# Shaping a nanobody against a DUF6522 family protein

The target is a small protein of the DUF6522 family, from bacteria of the Roseobacteraceae. Its binding site combines beta strands with a neighboring helix and the loop that follows it. The binder is a nanobody, a single antibody domain of 121 residues.

Target sequence: MKLSLANGQVTVDGADLAPLLAMEPDGLRRKMRDGDVRILSETGEGDDAGRQRVTFWTKQWRVRLTCDAEGVVVKQSRARIGP

Starting nanobody: EVQLVESGGGLVQAGGSLRLSCAASGRTSSILIMGWFRQAPGKERTFVARISRSSGSTYYADSVKGRFTISRDNAKNTVYLQMNSLKPEDTAIYYCAALEASGGIIFKFYWGQGTQVTVSS

The two are predicted to dock like this:
């Protein structure tokens, strides 16, 4: 899976993201439109220097993707945070 | 492409108020959500508030509920953050953010350059 990380912007394909959040692409689009998916992008420090971490939240899940400088996901985690 | 420009930051005493503005330009018709994040020195960027372009529904971080109000002017492609009862812990760079959906399922997230808010005791 690869993200685009240009000019402080993050581009993600909903077909790739939706399964990670346990939903269908159409469901993900509705949640995005309603503001029910939060995102944060952070630059890495220390051992992760030169990488970025992108976090997505829904009510149920937190998904974290660590990306190299080209946007290739090198680490992935998912944690349940709600019912 | 979408460009976001924040304004309205500054120095204010605790208990005071500020109003931030964020104007979006470029291909704004695909914007679904606009909102605000903030980053204190040496800390992670954290969520503050967001508003849906279509429904106008709002959502706030617990730390700002009751003190901050997000609003929009769709004709100007602008969102506002009214910040009341400011505290020193609100000191941060405030970033406007926007979510665009292009191609139906391609999601693009934008941040502005940020505006400094400093709350003195």
């Amino acid at each position: 899976m690869k993200l685009s990380l240009a000019n402080g912007q993050v581009t993600v394909d909903g077909a790739d993201l939706a399964p990670l959040l346990a939903m269908e692409p159409d469901g993900l689009r509705r949640k995005m439109r309603d503001g029910d998916v939060r995102i944060l992008s952070e630059t890495g420090e220390g051992d992760d220097a030169g990488r970025q971490r992108v976090t997505f939240w829904t009510k149920q899940w937190r998904v974290r993707l660590t990306c190299d400088a080209e946007g290739v996901v090198v680490k992935q985690s998912r944690a349940r945070i709600g019912p | 492409e979408v460009q976001l420009v924040e304004s309205g930051g500054g120095l204010v005493q605790a208990g005071g108020s500020l109003r931030l503005s964020c104007a979006a330009s470029g291909r704004t018709s695909s914007i679904l959500i606009m909102g605000w994040f903030r980053q204190a020195p040496g800390k992670e960027r954290t969520f503050v508030a967001r508003i849906s372009r279509s429904s106008g529904s709002t959502y706030y971080a617990d730390s700002v509920k009751g003190r901050f109000t997000i609003s929009r002017d769709n004709a100007k492609n602008t969102v506002y953050l009214q910040m009341n009862s400011l505290k020193p812990e609100d000191t941060a760079i405030y970033y406007c953010a926007a979510l665009e959906a292009s191609g139906g399922i391609i999601f693009k997230f934008y941040w502005g350059q940020g505006t400094q808010v400093t709350v003195s005791s």

All structures and binding effects described here are computed, and none has been measured. Residues are numbered sequentially along each chain, without an antibody numbering scheme.

In the starting model, the nanobody's CDR3 loop runs beside the target strand from Gln9 to Asp13, pairing backbone to backbone. CDR1 and CDR2 meet the target from Met32 to Asp36, while framework residues cover its Arg38 and Leu40. Each mutant carries one replacement and is compared with the working design, the best nanobody up to that point.

## Phe107 to Ile

Phe107, in CDR3, makes a backbone hydrogen bond with the target's Val12 and rests against Val12, Gly14, Leu28, Arg29 and Met32. Replacing it with Ile is predicted to destabilize the complex severely. The mutant cannot be placed reliably on the target. Ile is also hydrophobic, but it may be a poor substitute for a flat ring between strand and helix.

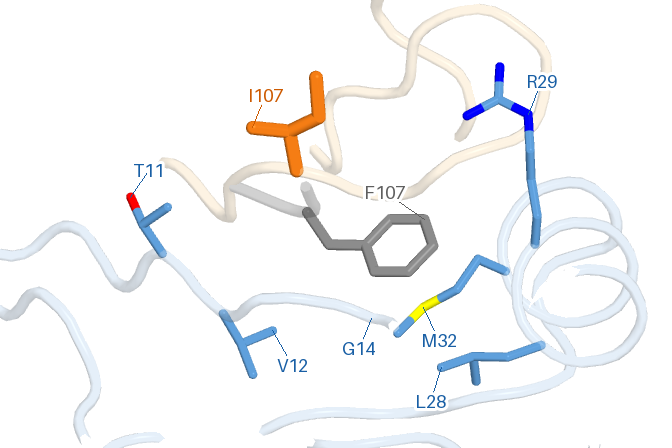
Phe107 to Ile, overlaid on the earlier pose near target Val12, Leu28, Arg29 and Met32, with the old side chain gray, the new one orange and target residues blue. Each close-up shows one of several predicted models, with close polar atoms joined by dashes; the text counts only contacts that most of the models share.

## Tyr110 to Asn

Further along CDR3, Tyr110 lies against the target's Gln9. With Asn here, predicted binding is greatly impaired, and no dependable binding arrangement emerges. The much smaller amide probably cannot cover Gln9 as the ring does.

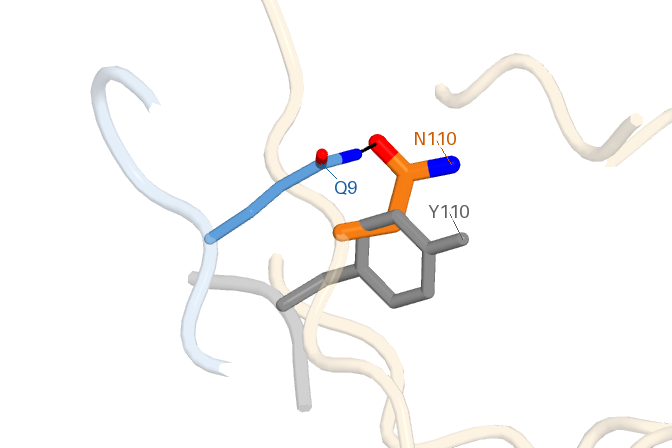
Tyr110 to Asn, beside the target's Gln9.

## Leu32 to Phe

The nanobody's Leu32, in CDR1, touches the target's helical Met32 and Arg33. Phe in its place is predicted to impair binding heavily. The model leaves the nanobody's position uncertain, though a larger, stiffer side chain could plausibly crowd the helix.

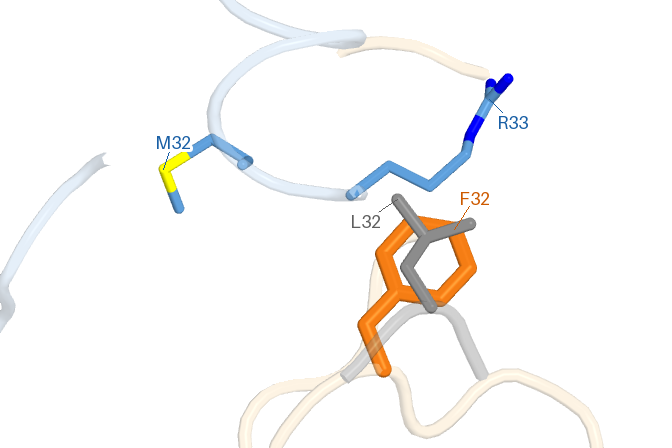
Leu32 to Phe, with target Met32 and Arg33.

## Phe109 to Leu

Phe109 of CDR3 pairs its backbone with the target's Val10, and its ring meets Val10, Met32 and Ile39. The Leu mutant is predicted to destabilize the complex. It yields no trustworthy structure, but Leu presumably gives up some of the ring's contact and offers nothing in exchange.

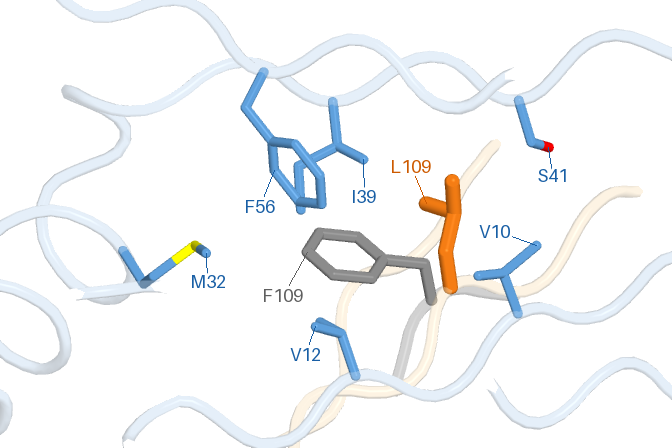
Phe109 to Leu, near target Val10, Met32 and Ile39.

## Leu99 to Tyr

Leu99, early in CDR3, also leans on the target's Met32. Changing it to Tyr impairs predicted binding and leaves the fit between the proteins unresolved. There may be too little room at this spot for a long, rigid aromatic group.

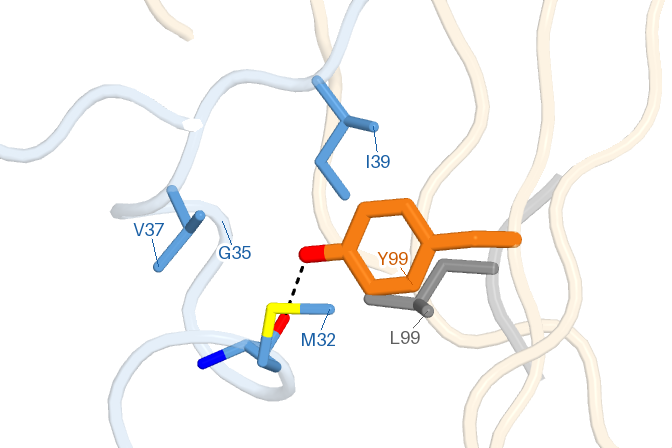
Leu99 to Tyr, near target Met32, Gly35, Val37 and Ile39.

## Phe109 to Val

Here Val replaces the CDR3 ring that contacts the target's Val10, Met32 and Ile39. The predicted result is a large destabilization, with no reliable placement of the nanobody. Shorter than Leu and just as nonpolar, Val probably leaves still more space unfilled.

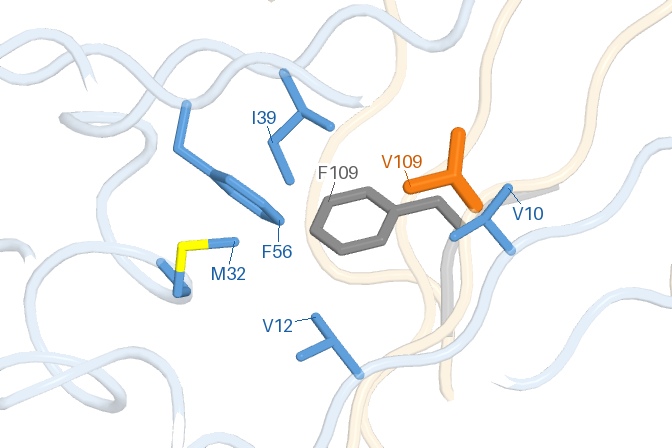
Phe109 to Val, with target Val10, Val12, Met32 and Ile39.

## Phe109 to Gln

This mutant puts a polar amide where the nanobody's Phe109 meets the target's Val10, Met32 and Ile39. It is predicted to improve binding and becomes the working design.

Gln109 keeps the backbone pairing with Val10, still touches Ile39, and adds a hydrogen bond to the Ile39 backbone. The nanobody's Trp111 trades its contact with the target's Val10 for Leu40 and hydrogen bonds to Gly8 and Ser41, while Phe107 loses its side-chain contact with Val12. The likely lesson is that this hydrophobic-looking spot contains an available backbone group, which Gln can satisfy and Phe, Leu and Val cannot.

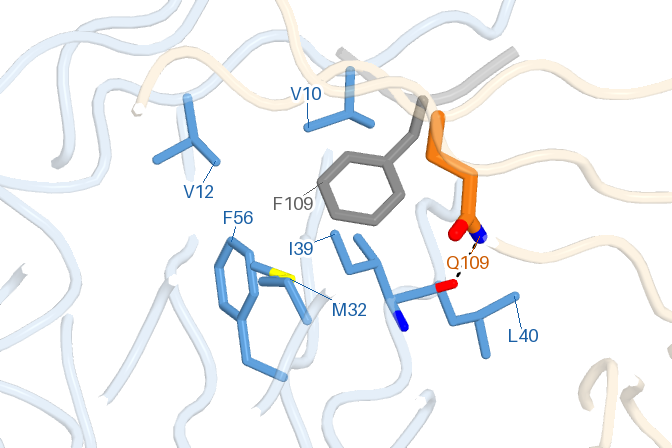
Phe109 to Gln, among target Val10, Met32, Ile39 and Leu40.

## Arg50 to Leu

Arg50, in CDR2, lies against the target's Gly35, hydrogen bonds to the backbones of Asp34 and Gly35, and forms a salt bridge with Asp36. Leu is predicted to destabilize the complex sharply, and the modelled arrangement becomes unreliable. A hydrocarbon side chain probably leaves this polar turn without a hydrogen-bonding partner.

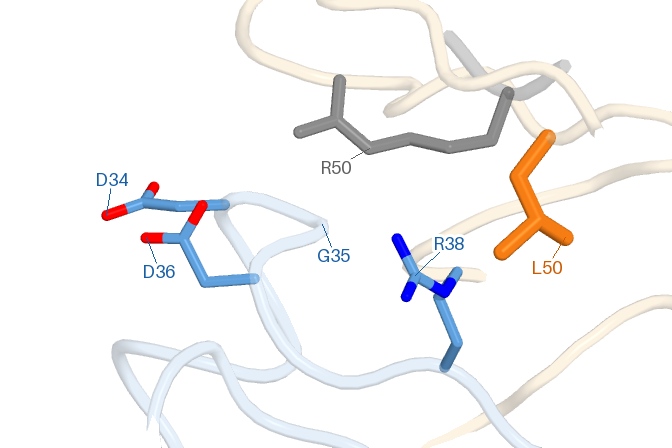
Arg50 to Leu, facing target Asp34, Gly35 and Asp36.

## Lys108 to Thr

Lys108 sits in the paired stretch of CDR3, touching the target's Thr11. Thr here is predicted to improve binding greatly, and the replacement joins Gln109 in the working design.

Thr108 forms a hydrogen bond with Thr11. Threonine favors extended strands and is far less flexible than lysine, so it may both steady the pairing and hold a hydroxyl at the right distance.

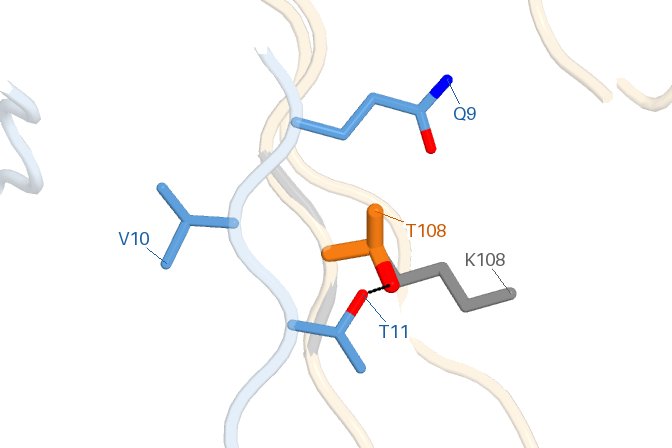
Lys108 to Thr, opposite target Gln9, Val10 and Thr11.

## Ile105 to Asp

Ile105 of CDR3 makes a backbone hydrogen bond with the target's Gly14 and touches Gly14 and Ala15. The Asp mutant is predicted to stabilize the complex, so it is carried forward.

The backbone bond survives, and the side chain now forms a salt bridge with the target's Arg29. Pairing these charges appears to outweigh the lost hydrophobic contacts, which include the nanobody's Phe107 with Arg29 and its Phe37 with the target's Leu40.

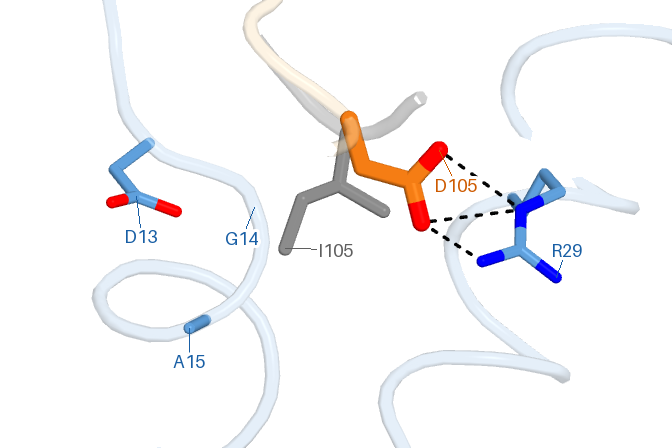
Ile105 to Asp, near target Gly14, Ala15 and Arg29.

## Thr108 to Ile

The nanobody's Thr108 hydrogen bonds to the target's Thr11. Exchanging it for Ile is predicted to impair binding, and Thr stays. Ile108 still touches Thr11, and framework Phe37 regains the target's Leu40, but the hydrogen bond is gone. Since both Thr and Ile are branched and favor strands, the hydroxyl is probably what sets Thr apart.

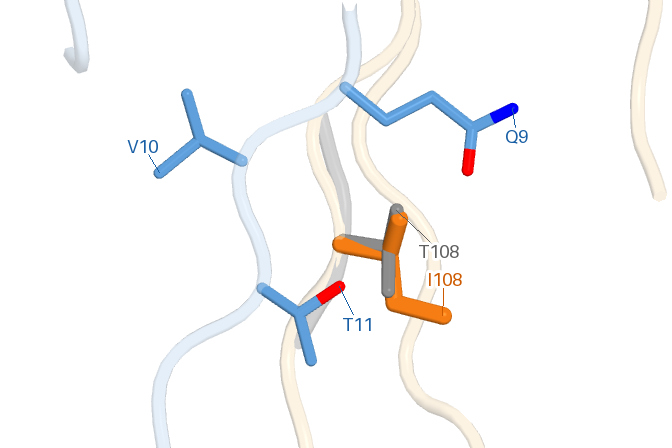
Thr108 to Ile, across from the target's Thr11.

## Phe107 to Ile, alongside Asp105, Thr108 and Gln109

In the working design, Phe107 pairs with the backbone of the target's Val12 and touches Gly14 and Met32. In this setting too, Ile is predicted to destabilize the complex severely.

This time the contacts can be read. Ile107 keeps those partners and adds side-chain contacts with Val12 and Leu28. The nanobody gains a few contacts elsewhere, but its Arg50 loses the bonds to the target's Asp34 and Asp36. The ring's shape may help seat the whole nanobody, and touching more residues does not ensure a better predicted fit.

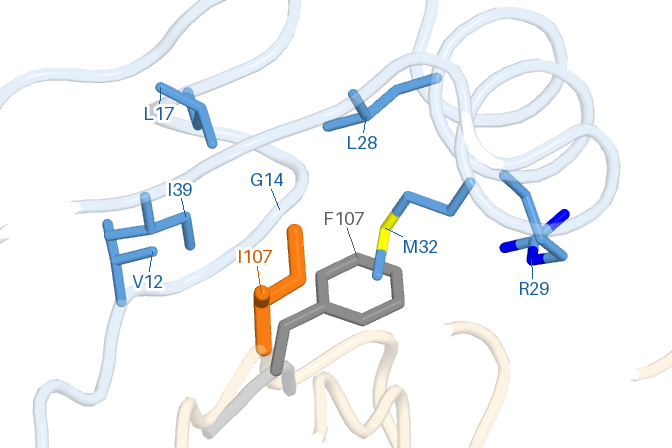
Phe107 to Ile, surrounded by target Val12, Gly14, Leu28 and Met32.

## Phe107 to Leu

Leu, which branches further from the backbone than Ile, now replaces the nanobody ring lying against the target's Gly14 and Met32. Predicted binding is badly impaired, and no credible arrangement is found. With both aliphatic shapes faring poorly, hydrophobicity alone seems insufficient here.

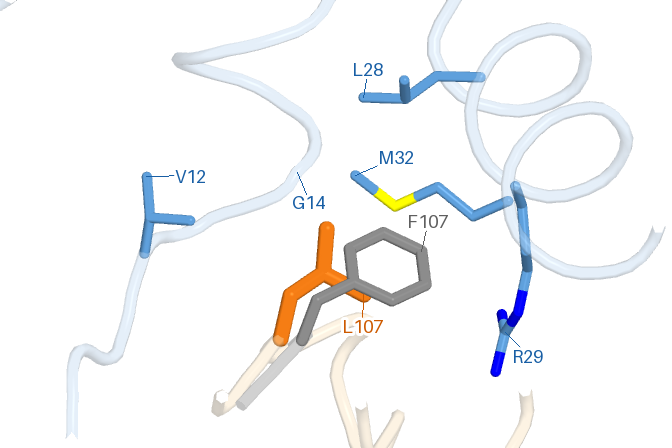
Phe107 to Leu, near target Val12, Gly14, Leu28 and Met32.

## Ile33 to Gln

The nanobody's Ile33, in CDR1, rests on the target's Gly35. A Gln replacement is predicted to cause a large loss of stability in the complex.

Gln33 still touches Gly35 and even hydrogen bonds to the backbone of the target's Val37. Framework Phe37 picks up the target's Leu40, but Arg50 loses its bond to Asp34. The new hydrogen bond may not repay the loss of Ile's compact fit.

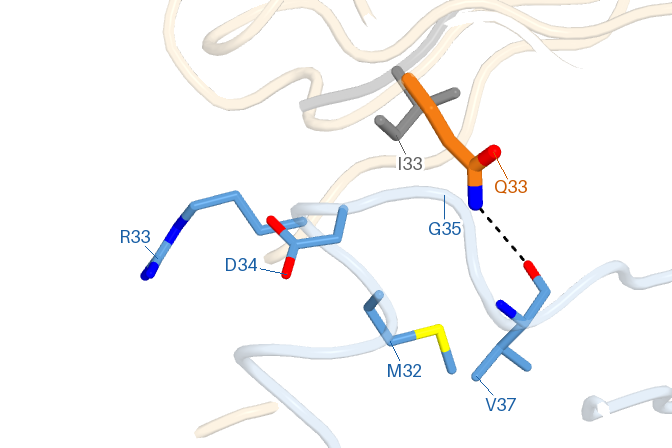
Ile33 to Gln, near target Asp34, Gly35 and Val37.

## Arg50 to His

His replaces the CDR2 arginine that bonds to the target's Asp34, Gly35 and Asp36. Predicted binding is essentially unchanged, and the working design keeps Arg.

His50 retains the contact and backbone hydrogen bond with Gly35, but loses the Asp34 bond and the salt bridge. Other nanobody residues may compensate: Ser52 bonds to the target's Arg33 backbone, Tyr59 touches Gly35, and Phe37 meets Leu40. Taken with the Leu mutant, this suggests that hydrogen bonding to the turn matters more than positive charge.

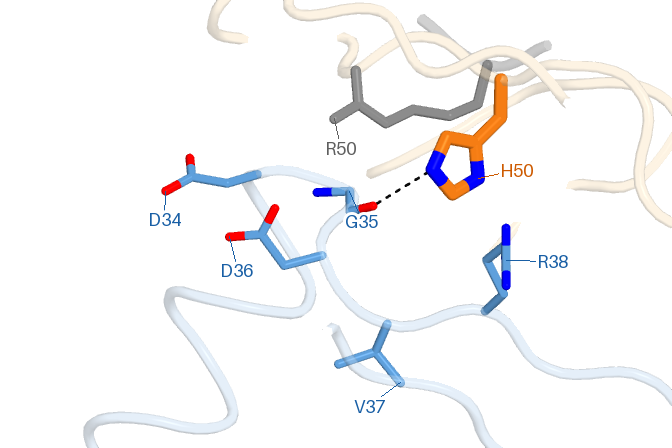
Arg50 to His, facing target Asp34, Gly35 and Asp36.

## Ile33 to Leu

Leu swaps the CDR1 isoleucine on the target's Gly35 for its isomer. The change is predicted to impair binding severely. Leu33 only grazes the target from Met32 to Gly35, and an added contact between the nanobody's Thr108 and the target's Thr11 does not make up for it. Both Leu and Gln lack Ile's branch next to the backbone, which may be what fits this turn.

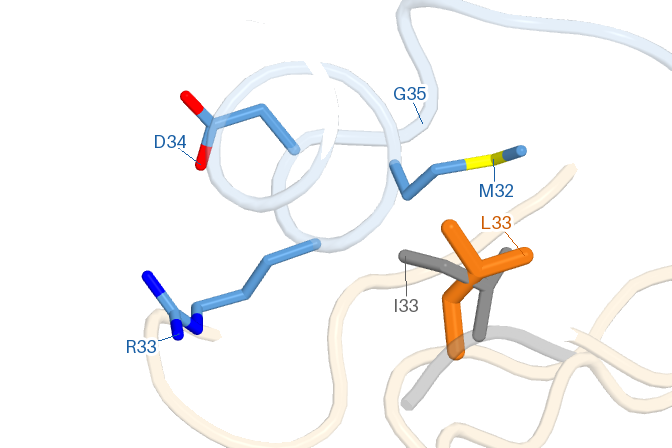
Ile33 to Leu, beside target Met32, Arg33, Asp34 and Gly35.

## Phe107 to Tyr

Tyr adds a hydroxyl to the CDR3 ring that touches the target's Gly14 and Met32. This mutant is predicted to stabilize the complex and takes over as the working design.

Tyr107 keeps those contacts and the backbone bond to Val12, and it also reaches Leu28. No hydrogen bond appears for the hydroxyl. Because Ile reached Leu28 too, the benefit probably comes from extending the contact while keeping a flat ring.

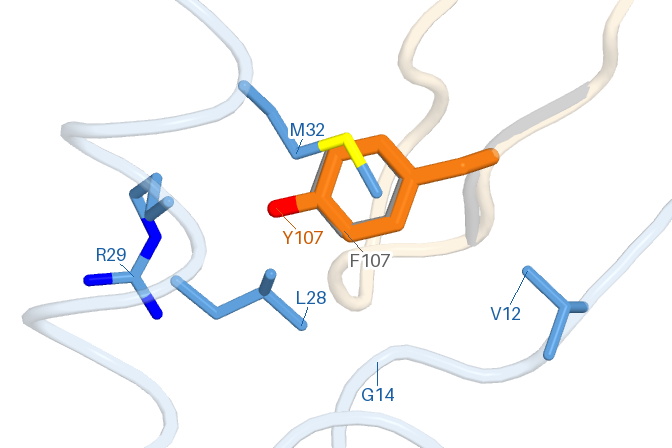
Phe107 to Tyr, among target Val12, Gly14, Leu28 and Met32.

## Tyr59 to Met

Tyr59, in CDR2, only brushes the target's Arg38. Met makes no appreciable difference to predicted binding, so Tyr remains. Met59 has just marginal contact with Gly35, Asp36 and Arg38, although the nanobody's Trp111 gains a hydrogen bond to the target's Ser41. Position 59 seems too peripheral for this swap to matter.

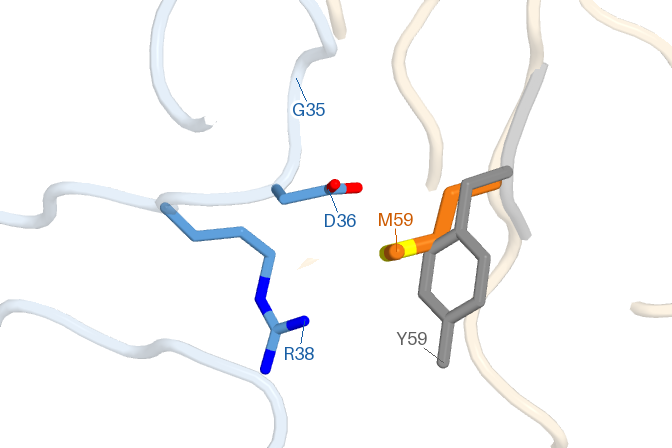
Tyr59 to Met, near target Gly35, Asp36 and Arg38.

## The resulting nanobody

The best design overall carries Ile105 to Asp, Phe107 to Tyr, Lys108 to Thr and Phe109 to Gln, all in CDR3. It is predicted to bind far better than the starting nanobody, and its interface is modelled with confidence.

Final nanobody: EVQLVESGGGLVQAGGSLRLSCAASGRTSSILIMGWFRQAPGKERTFVARISRSSGSTYYADSVKGRFTISRDNAKNTVYLQMNSLKPEDTAIYYCAALEASGGDIYTQYWGQGTQVTVSS

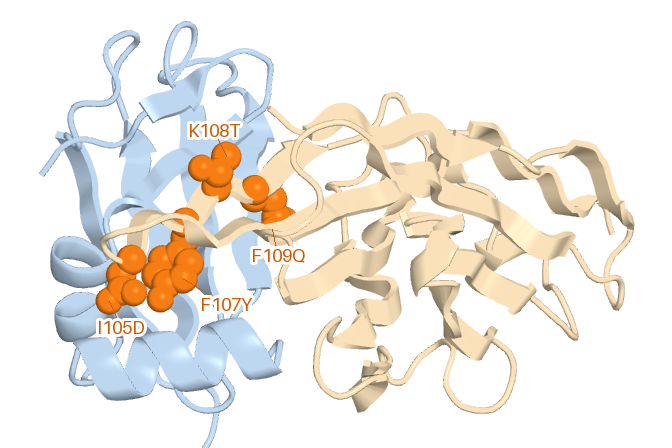
The whole final complex, with the target pale blue, the nanobody pale orange and the side chains that differ from the start as orange spheres.

## What this target wants from a binder

The predictions favor a CDR3 that pairs its backbone with the target's Val10, Val12 and Gly14, with side chains matched to each neighborhood. Binder position 105 does well with an acid facing the target's Arg29. Position 107 needs an aromatic ring against Gly14, Leu28 and Met32, preferably Tyr. Position 108 favors a small hydroxyl-bearing side chain opposite Thr11, and 109 an amide that reaches the Ile39 backbone. At 110, Tyr is preferred over Asn beside the target's Gln9.

Around the target's helix and turn, the models favor keeping the binder's Leu32, Ile33 and Leu99, along with a hydrogen-bond donor at 50, either Arg or His, for the Gly35 backbone. Position 59 tolerates Tyr or Met.

The replacements to avoid, by these predictions, are aromatic bulk at binder positions 32 and 99, Leu or Gln at 33, and aliphatic side chains at 50, 107, 108 and 109. Polar groups appear to pay off where they find a partner without disturbing the surrounding fit.